Fitting a minibinder to a plasmid stabilization protein

A binder for this site on a plasmid stabilization protein from the Patescibacteria group has to satisfy two kinds of chemistry at once. A target strand offers backbone groups that need well-aligned hydrogen-bond partners. Next to it, phenylalanines and aliphatic side chains form an oily surface, bordered by polar and charged groups that are costly to strip of water.

The target sequence is: MKFSFEPELFRKIQEINKKNPKLSKKIQKQLRLFSIDPKYPSLKAHKLKGGLSERWSIYIEENMRMIYYLNVDEAVFFDIGTHDEVYRRK

The starting binder, 89 residues long, is: MVKRLILPFPPTPENGIAKMVLEKYETEGKPGEYYYLLRIERGKKIYFRSYQPLPYEEFKAMALFLLGIFIDDEKVVKKLKKLIKEIKE

Folding the sequences together gives this model.
Amino acid sequence: MKFSFEPELFRKIQEINKKNPKLSKKIQKQLRLFSIDPKYPSLKAHKLKGGLSERWSIYIEENMRMIYYLNVDEAVFFDIGTHDEVYRRK
Amino acid sequence: MVKRLILPFPPTPENGIAKMVLEKYETEGKPGEYYYLLRIERGKKIYFRSYQPLPYEEFKAMALFLLGIFIDDEKVVKKLKKLIKEIKE
């Protein structure tokens, strides 16, 4: 599965990479699995409810998710945060 | 386009024939000002593409981060660092 980052998400990833290298490694691992198979079980991929557009969540660690939408055959990641933070954002 | 450099990935069953492409451009109307783009290709497919112009330090950080998604090989990391320095020139 090919993917890309929206600019705001990329900036958040840069901050994480600087301040929390262990979390950065977990993000890299999950994105590796996603690129091979977005349905890989450890990704715990699921569709988010309550939005106007179709959005999907993947698991990074206990309190961290990454959110994407599909544009044709490309996953566009646009957010990262805790379950509550991501759910609160539209 | 001012410069294009290519980092081939070592083949693995997971990666197949993959490469990172690094590009340097001059900003239109601003001589001596540059921006950078990068992408990851496998065969004819694009796995990742930066759509936005990146200044050098963001380009460097993104390239290293993206390499870490696909490659866990210090020799490839050293080659990328060498190309990152080369493309700035």
């Amino acid at each position: 599965m090919k993917f890309s980052f929206e600019p705001e998400l990329f900036r958040k990833i840069q901050e994480i990479n600087k301040k929390n290298p262990k979390l950065s490694k977990k993000i890299q691992k999950q994105l590796r699995l996603f690129s091979i198979d977005p349905k890989y079980p450890s990704l715990k991929a699921h569709k988010l409810k309550g939005g106007l557009s179709e959005r999907w969540s993947i698991y990074i660690e206990e309190n961290m998710r990454m959110i994407y939408y599909l544009n044709v055959d490309e996953a566009v990641f646009f957010d990262i945060g805790t379950h509550d933070e991501v759910y609160r954002r539209k | 386009m001012v410069k294009r450099l290519i980092l081939p990935f070592p083949p693995t069953p997971e990666n197949g024939i993959a490469k990172m492409v690094l590009e340097k451009y001059e900003t239109e109307g601003k001589p001596g000002e540059y921006y950078y783009l990068l992408r990851i290709e496998r065969g004819k497919k694009i796995y990742f593409r930066s759509y936005q112009p990146l200044p050098y330090e963001e380009f460097k950080a993104m390239a290293l981060f993206l390499l870490g998604i696909f490659i866990d090989d210090e020799k490839v990391v050293k080659k990328l660092k060498k190309l990152i320095k080369e493309i700035k020139e």

All the structures here, and every gain, loss or lack of effect, are computed estimates rather than measurements. Each mutant is made from and compared with the reference, meaning the best design so far, which at first is the starting binder.

The first mutant has leucine in place of Phe65, a residue on the binder's helix that lies against the target's Phe5, Ile13, Gln28 and Leu31. It is less likely to bind, by the model. Leucine touches target Phe10, Ile13 and Gln28, but loses Phe5, Leu31 and a backbone hydrogen bond to Gln28. The smaller side chain probably fills this hydrophobic space less completely.

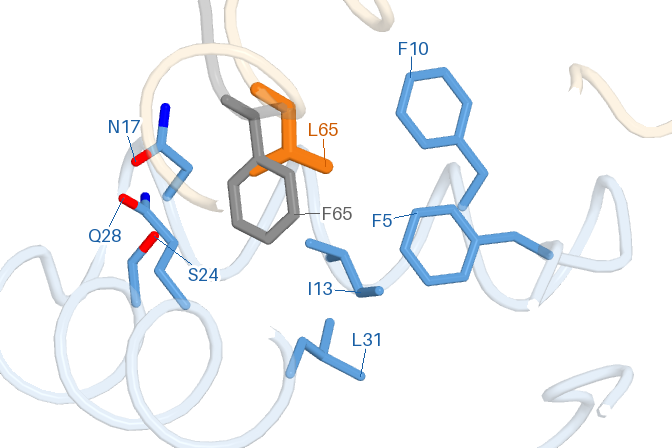
Leucine in place of binder Phe65, with the old side chain gray, the new one orange, and target residues including Phe5, Ile13 and Gln28 blue. Dashes in these pictures mark polar contacts in a single prediction; the text goes by what most predictions agree on, which may be fewer bonds.

Another mutant combines lysine in place of Phe65 with asparagine in place of Phe70, which touches target Phe3 and hydrogen bonds through its backbone to Arg32. The predicted loss is large, and no reliable binding arrangement emerges. Trading two aromatic rings for polar groups plausibly removes too much hydrophobic contact, though their effects cannot be separated.

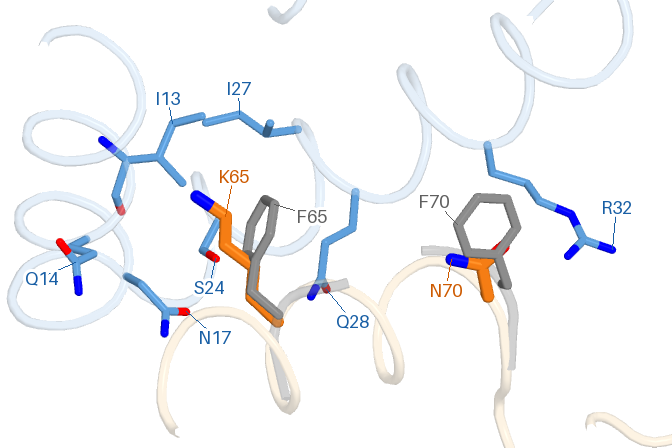
Lysine in place of Phe65 and asparagine in place of Phe70, overlaid on the reference pose near target Ile13, Gln28 and Arg32.

On the binder's strand, tyrosine goes in place of Phe48, which rests along target Phe3, Ser4 and Phe5. The prediction is essentially unchanged, so phenylalanine stays. Tyrosine touches the same residues, suggesting that this version of the interface can accommodate its hydroxyl.

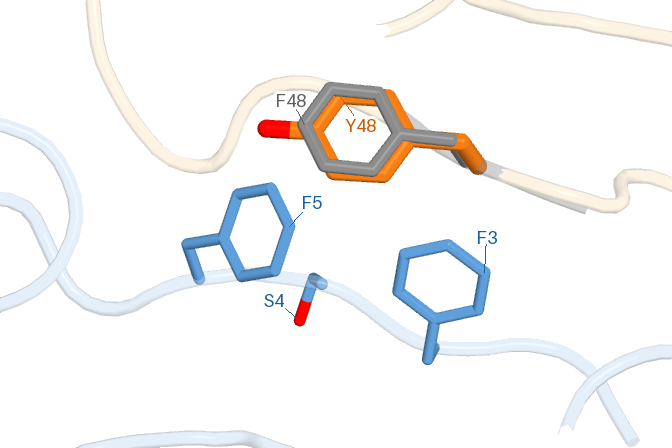
Tyrosine in place of Phe48, beside target Phe3, Ser4 and Phe5.

Asparagine in place of Glu58 removes a charge from a helix position that only grazes target Phe10 and Gln14. By the model, binding is about as likely as before, and the reference stands. Asparagine makes the same glancing contacts, so little seems to depend on this side chain here.

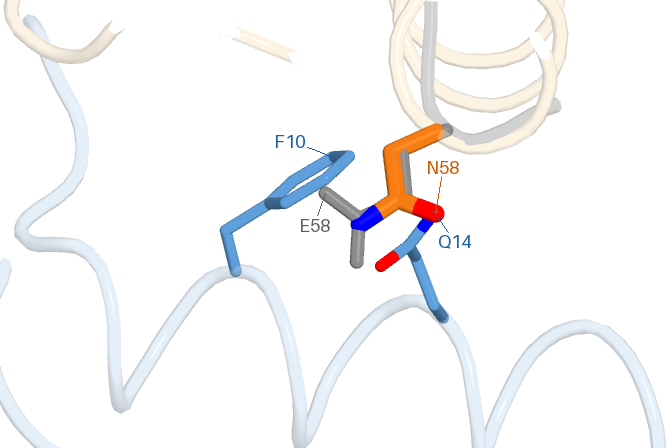
Asparagine in place of Glu58, near target Phe10 and Gln14.

Next comes valine in place of Gln52, a binder loop residue that leans on target Pro7. This is predicted to destabilize the complex severely. The model cannot place the mutant with confidence, so the cause is uncertain, but a short side chain that branches close to the backbone may lack the necessary reach.

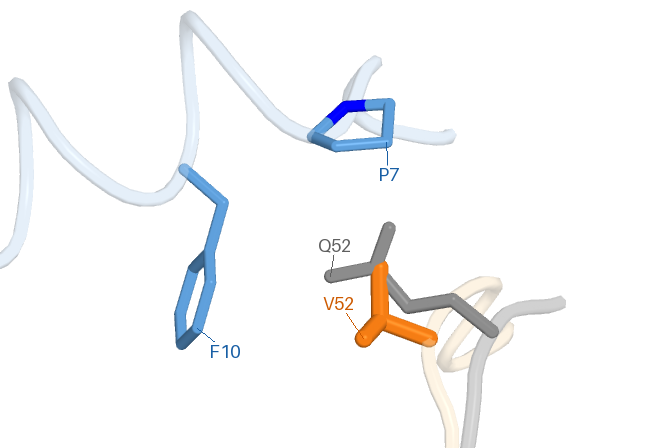
Valine in place of Gln52, overlaid on the reference pose near target Pro7 and Phe10.

Back on the helix, glycine in place of Met62 is paired with aspartate in place of Phe65. The methionine touches target Phe10, close to the phenylalanine's patch around Phe5 and Ile13. The result is a large predicted loss, with no dependable pose. Glycine can weaken a helix and aspartate is costly to bury, so either or both could be responsible.

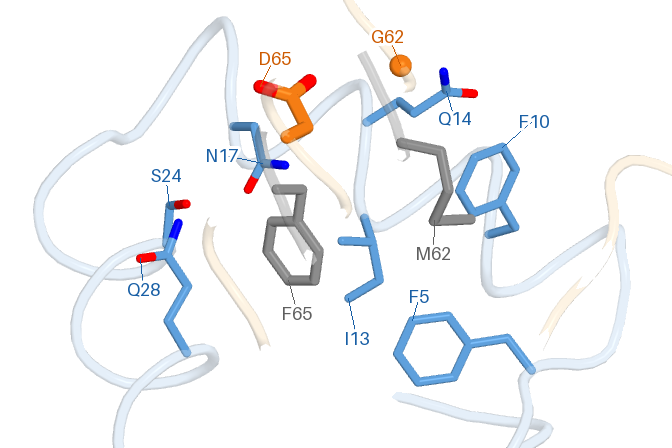
Glycine in place of Met62 and aspartate in place of Phe65, with target Phe5, Phe10, Ile13 and Gln28.

Methionine in place of Gln52 offers target Pro7 a nonpolar neighbor about as long as the glutamine. The model finds this mutant far less likely to bind and leaves its position unresolved. Apparently length and hydrophobicity together are not enough at this loop position.

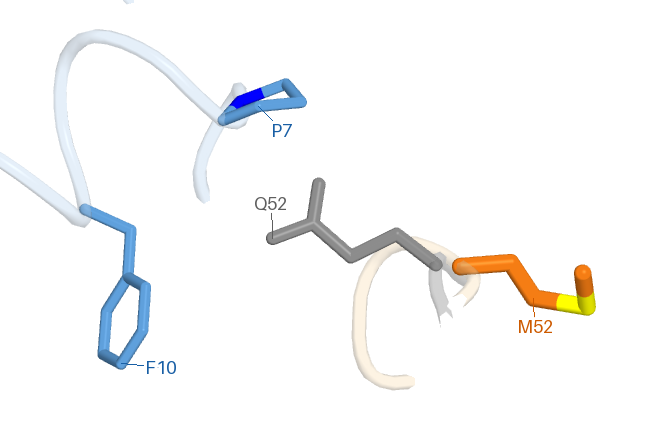
Methionine in place of Gln52, superimposed on the reference pose beside target Pro7 and Phe10.

Just past the binder's helix, phenylalanine goes in place of Ile71, which brushes target Arg32. The predicted effect is neutral, and the substitution is set aside. The ring finds no lasting contact with the target, which probably explains why its bulk adds nothing.

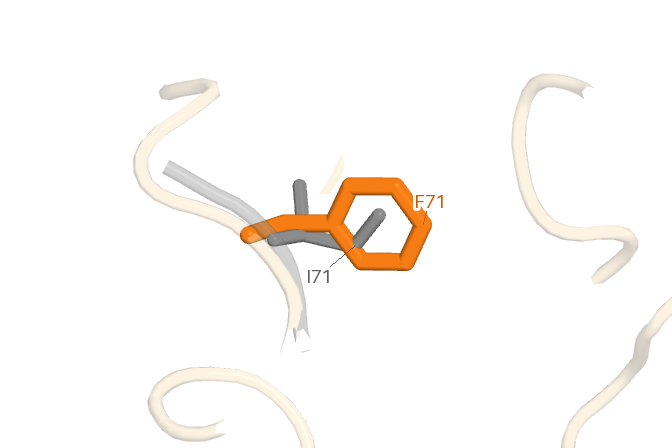
Phenylalanine in place of Ile71, with no target residue near enough to draw.

A further mutant has phenylalanine in place of Met62, next to target Phe10, and tyrosine in place of Ile69, which sits among target Phe3, Gln28, Leu31 and Arg32. Together they are predicted to destabilize the complex greatly. No trustworthy pose results. The rigid rings may crowd the helix face, but neither is tested alone.

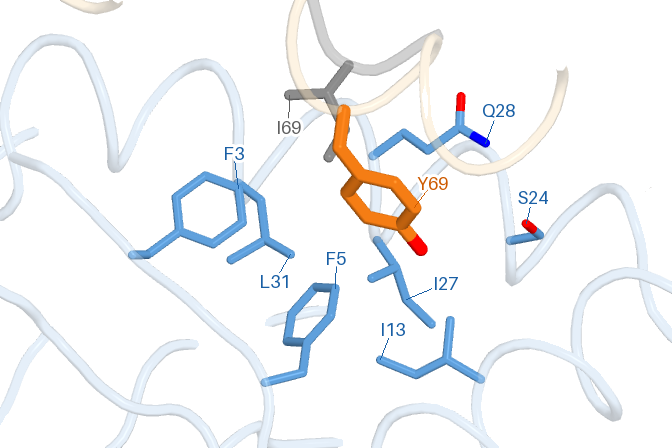
Tyrosine in place of binder Ile69, with target residues including Phe3, Gln28 and Leu31.

Tyrosine in place of Gln52 brings an aromatic ring to the contact with target Pro7. This gives a predicted gain, and the mutant becomes the reference. Tyr52 still lies against Pro7, while binder Ile46 now meets target Lys2 and binder Glu58 settles against Phe10. Aromatic faces often stack well on proline rings, which could explain why tyrosine helps where valine and methionine do not.

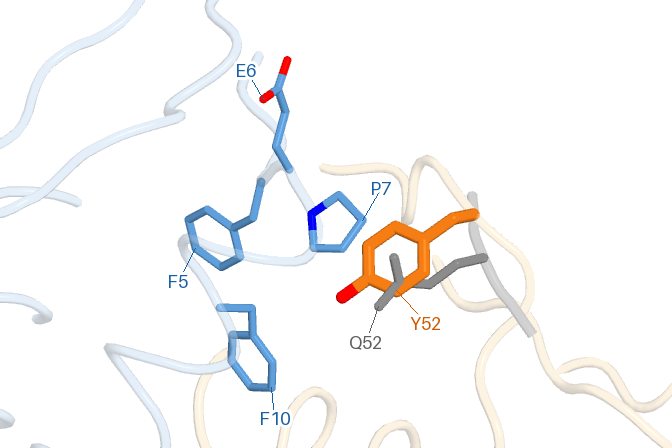
Tyrosine in place of Gln52, with target Phe5, Glu6, Pro7 and Phe10.

With Tyr52 carried forward, isoleucine goes in place of Ala61, a helix residue touching target Phe10 and Gln14. The prediction hardly moves, and alanine is retained. Isoleucine has the same partners, so there seems to be room for a larger group but little reward for it.

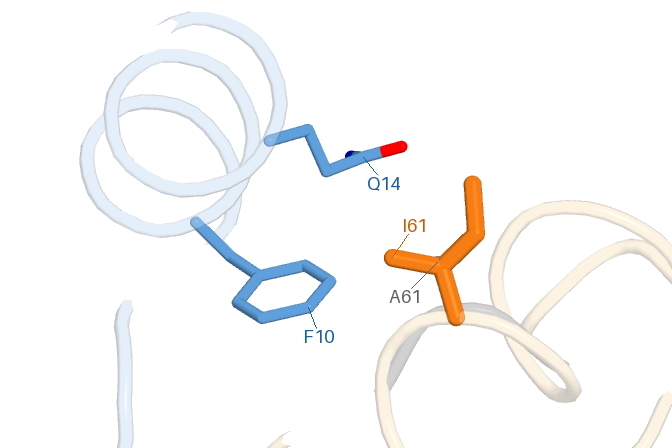
Isoleucine in place of Ala61, beside target Phe10 and Gln14.

Glutamine in place of Phe70 alters a residue that, in this reference, contacts target Phe3 and Ser35 and makes a backbone hydrogen bond to Arg32. Binding becomes much less likely, by the model. Glutamine gives up those interactions and only skims Arg32. Binder Leu66 picks up a contact with Phe3, but this apparently cannot make up for the missing ring.

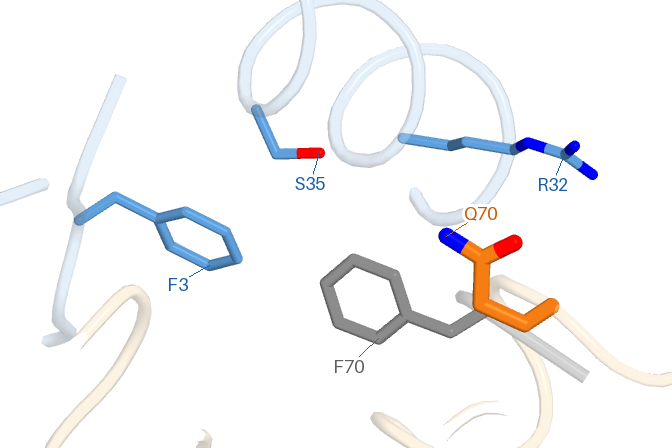
Glutamine in place of Phe70, with target Phe3, Arg32 and Ser35.

Histidine in place of Phe65 changes the ring now surrounded by target Phe5, Phe10, Ile13, Ile27, Gln28 and Leu31. The outcome is a predicted loss. Histidine keeps the backbone hydrogen bond to Gln28 and also bonds to it through its side chain, yet no longer reaches Ile27 or Leu31. As with leucine, incomplete hydrophobic filling is the likely cost, and the added bond does not appear to repay it.

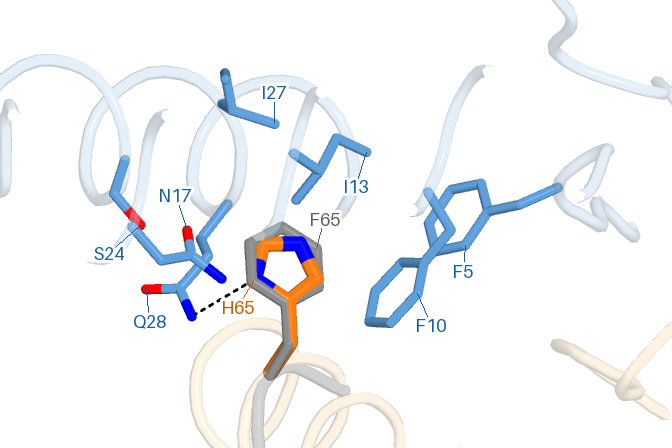
Histidine in place of Phe65, among target Phe5, Phe10, Ile13, Ile27 and Gln28.

Leucine in place of Tyr47 comes together with serine in place of Tyr51. Tyr47 pairs backbone to backbone with target Phe3, while Tyr51 touches target Ser4 and Glu74 and hydrogen bonds to the latter. The pair is predicted to stabilize the complex greatly, and both substitutions enter the reference. Leu47 preserves the backbone pairing, Ser51 hydrogen bonds to the backbone of target Phe5, and binder Arg49 now rests against Glu74. The small serine may let the strands fit together more closely, although the gain cannot be assigned to either substitution alone.

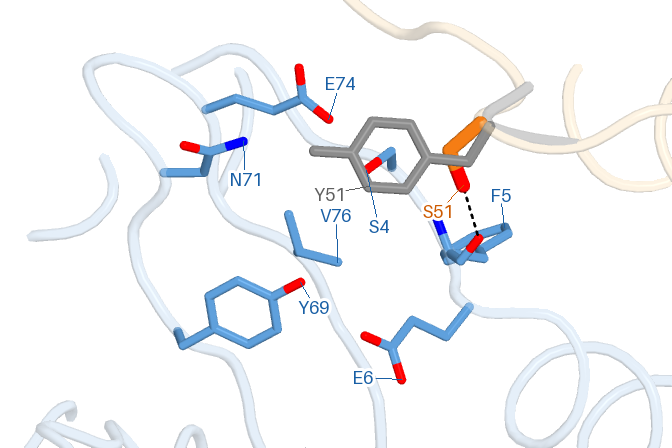
Serine in place of Tyr51, with target residues including Ser4, Phe5 and Glu74.

In this new background, tyrosine again goes in place of Phe48, which still lies along target Phe3, Ser4 and Phe5. This time the predicted loss is large, and the model finds no convincing placement. The contacts do not explain the difference, though the altered strand may leave less room for a hydroxyl. A substitution tolerated in one design need not be tolerated in a close relative.

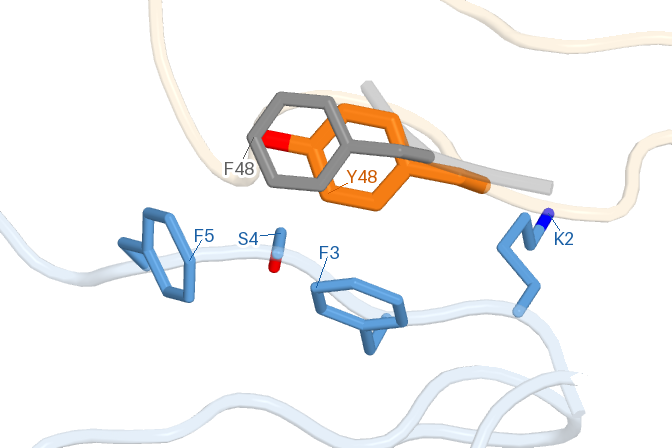
Tyrosine in place of Phe48, overlaid on the reference pose along target Lys2, Phe3, Ser4 and Phe5.

Another mutant has threonine in place of Ile69 and glutamate in place of Ile71. Ile69 contacts target Gln28, Leu31 and Arg32, whereas Ile71 scarcely reaches Arg32. There is no appreciable predicted change, and neither is kept. Thr69 holds the same neighbors without the backbone hydrogen bond to Arg32, and Glu71 has no steady partner. Binder Phe65 gains contact with target Leu31, and Leu66 with Phe3. These adjustments, along with threonine's isoleucine-like branching, may preserve the fit.

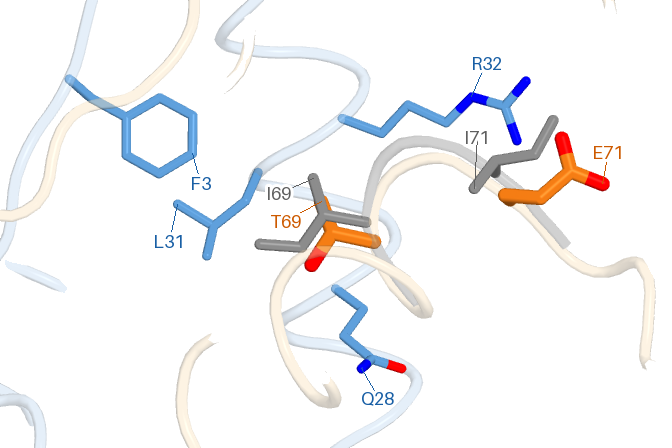
Threonine in place of Ile69 and glutamate in place of Ile71, with target Phe3, Gln28, Leu31 and Arg32.

Glutamine in place of Arg49 is combined with tryptophan in place of Ile69. Arg49 pairs with the backbone of target Phe3 and forms a salt bridge to Glu74, while Ile69 lies against Gln28, Leu31 and Arg32. By the model, this mutant is far less likely to bind, and its pose is uncertain. Losing the charge pair, forcing in a bulky indole, or both could account for that.

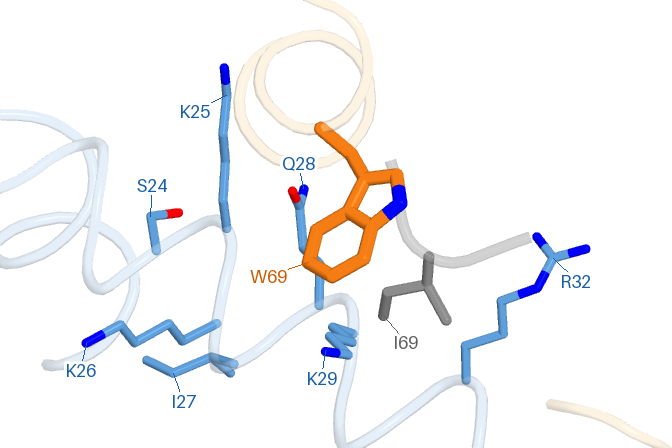
Tryptophan in place of Ile69, superimposed on the reference pose near target Gln28, Lys29 and Arg32.

In a separate binder loop, phenylalanine goes in place of Asn15, which makes only faint contact with target Arg32. The substitution is predicted to stabilize the complex and joins the reference. Phe15 lies across target Arg32, Ser35 and Ile36, and its neighbor Glu14 gains contact with Arg32. The ring probably extends the interface by covering the isoleucine and the nonpolar stem of the arginine.

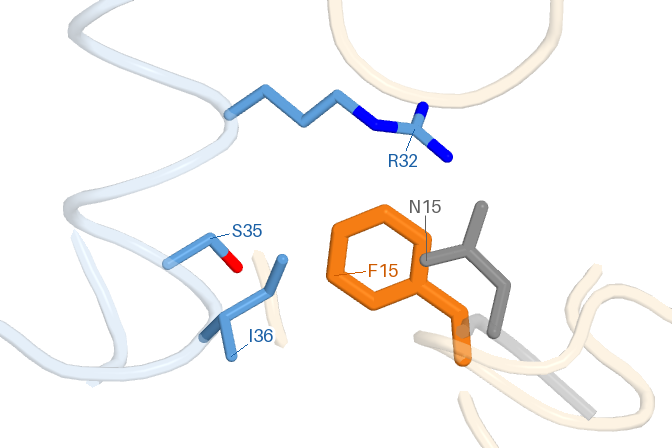
Phenylalanine in place of Asn15, with target Arg32, Ser35 and Ile36.

Lysine in place of Ser51 exchanges the side chain that hydrogen bonds to the backbone of target Phe5. Predicted binding stays about level, so serine remains. Lysine touches target Ser4 and Val76 and forms a salt bridge to Glu74, but the bond to Phe5 disappears and binder Arg49 no longer rests against Glu74. The new interactions seem only to replace the old ones.

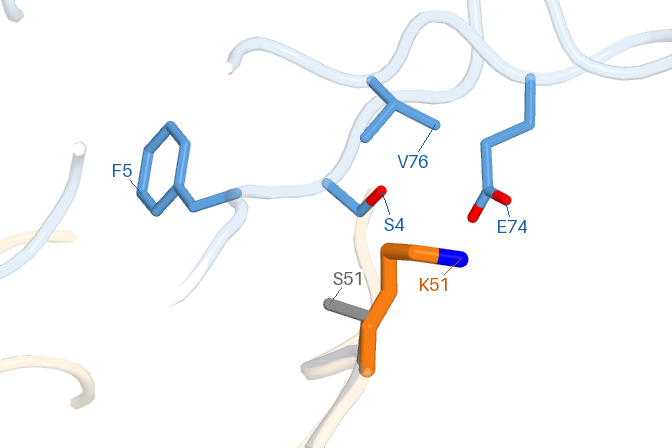
Lysine in place of Ser51, with target Ser4, Phe5, Glu74 and Val76.

The best design overall carries phenylalanine in place of Asn15, leucine in place of Tyr47, serine in place of Tyr51 and tyrosine in place of Gln52. By the model, it is far more likely to bind than the starting binder, and its interface is predicted with confidence.

Its sequence is: MVKRLILPFPPTPEFGIAKMVLEKYETEGKPGEYYYLLRIERGKKILFRSSYPLPYEEFKAMALFLLGIFIDDEKVVKKLKKLIKEIKE

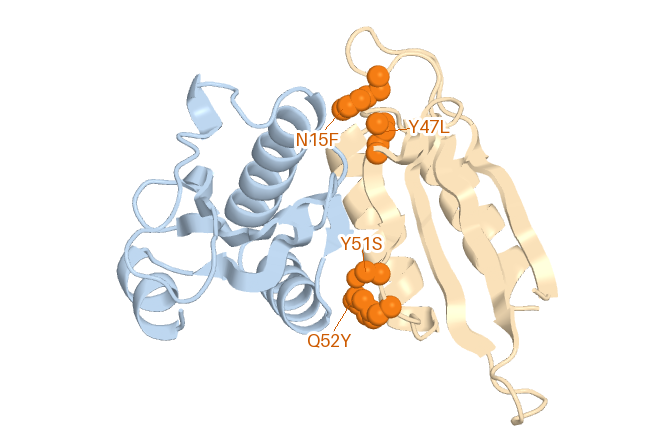
The whole final complex, with the target pale blue, the binder pale orange and the side chains that differ from the start as orange spheres.

Against this target, the predictions favor a hydrophobic helix face built around binder Phe65 and Phe70, the first reaching between target Phe5, Phe10, Ile13 and Ile27, the second covering Phe3. Met62 and Ile69 complete that face. Alongside it, they favor a strand whose backbone pairs with target Phe3 at binder positions 47 and 49, with phenylalanine at 48 and Arg49 facing target Glu74. Leu47 and Ser51 are favored as a pair, though lysine serves about equally at 51. In the loops, aromatic rings are preferred at 52, against target Pro7, and at 15, against Arg32 and Ile36.

The predictions argue against smaller or polar side chains at binder position 65, polar ones at 70, valine or methionine at 52, and tyrosine at 48 once Leu47 and Ser51 are present. Large rings at 69 also look risky, although they appear only alongside other substitutions. Positions 58, 61 and 71 tolerate the substitutions tried but offer no predicted gain.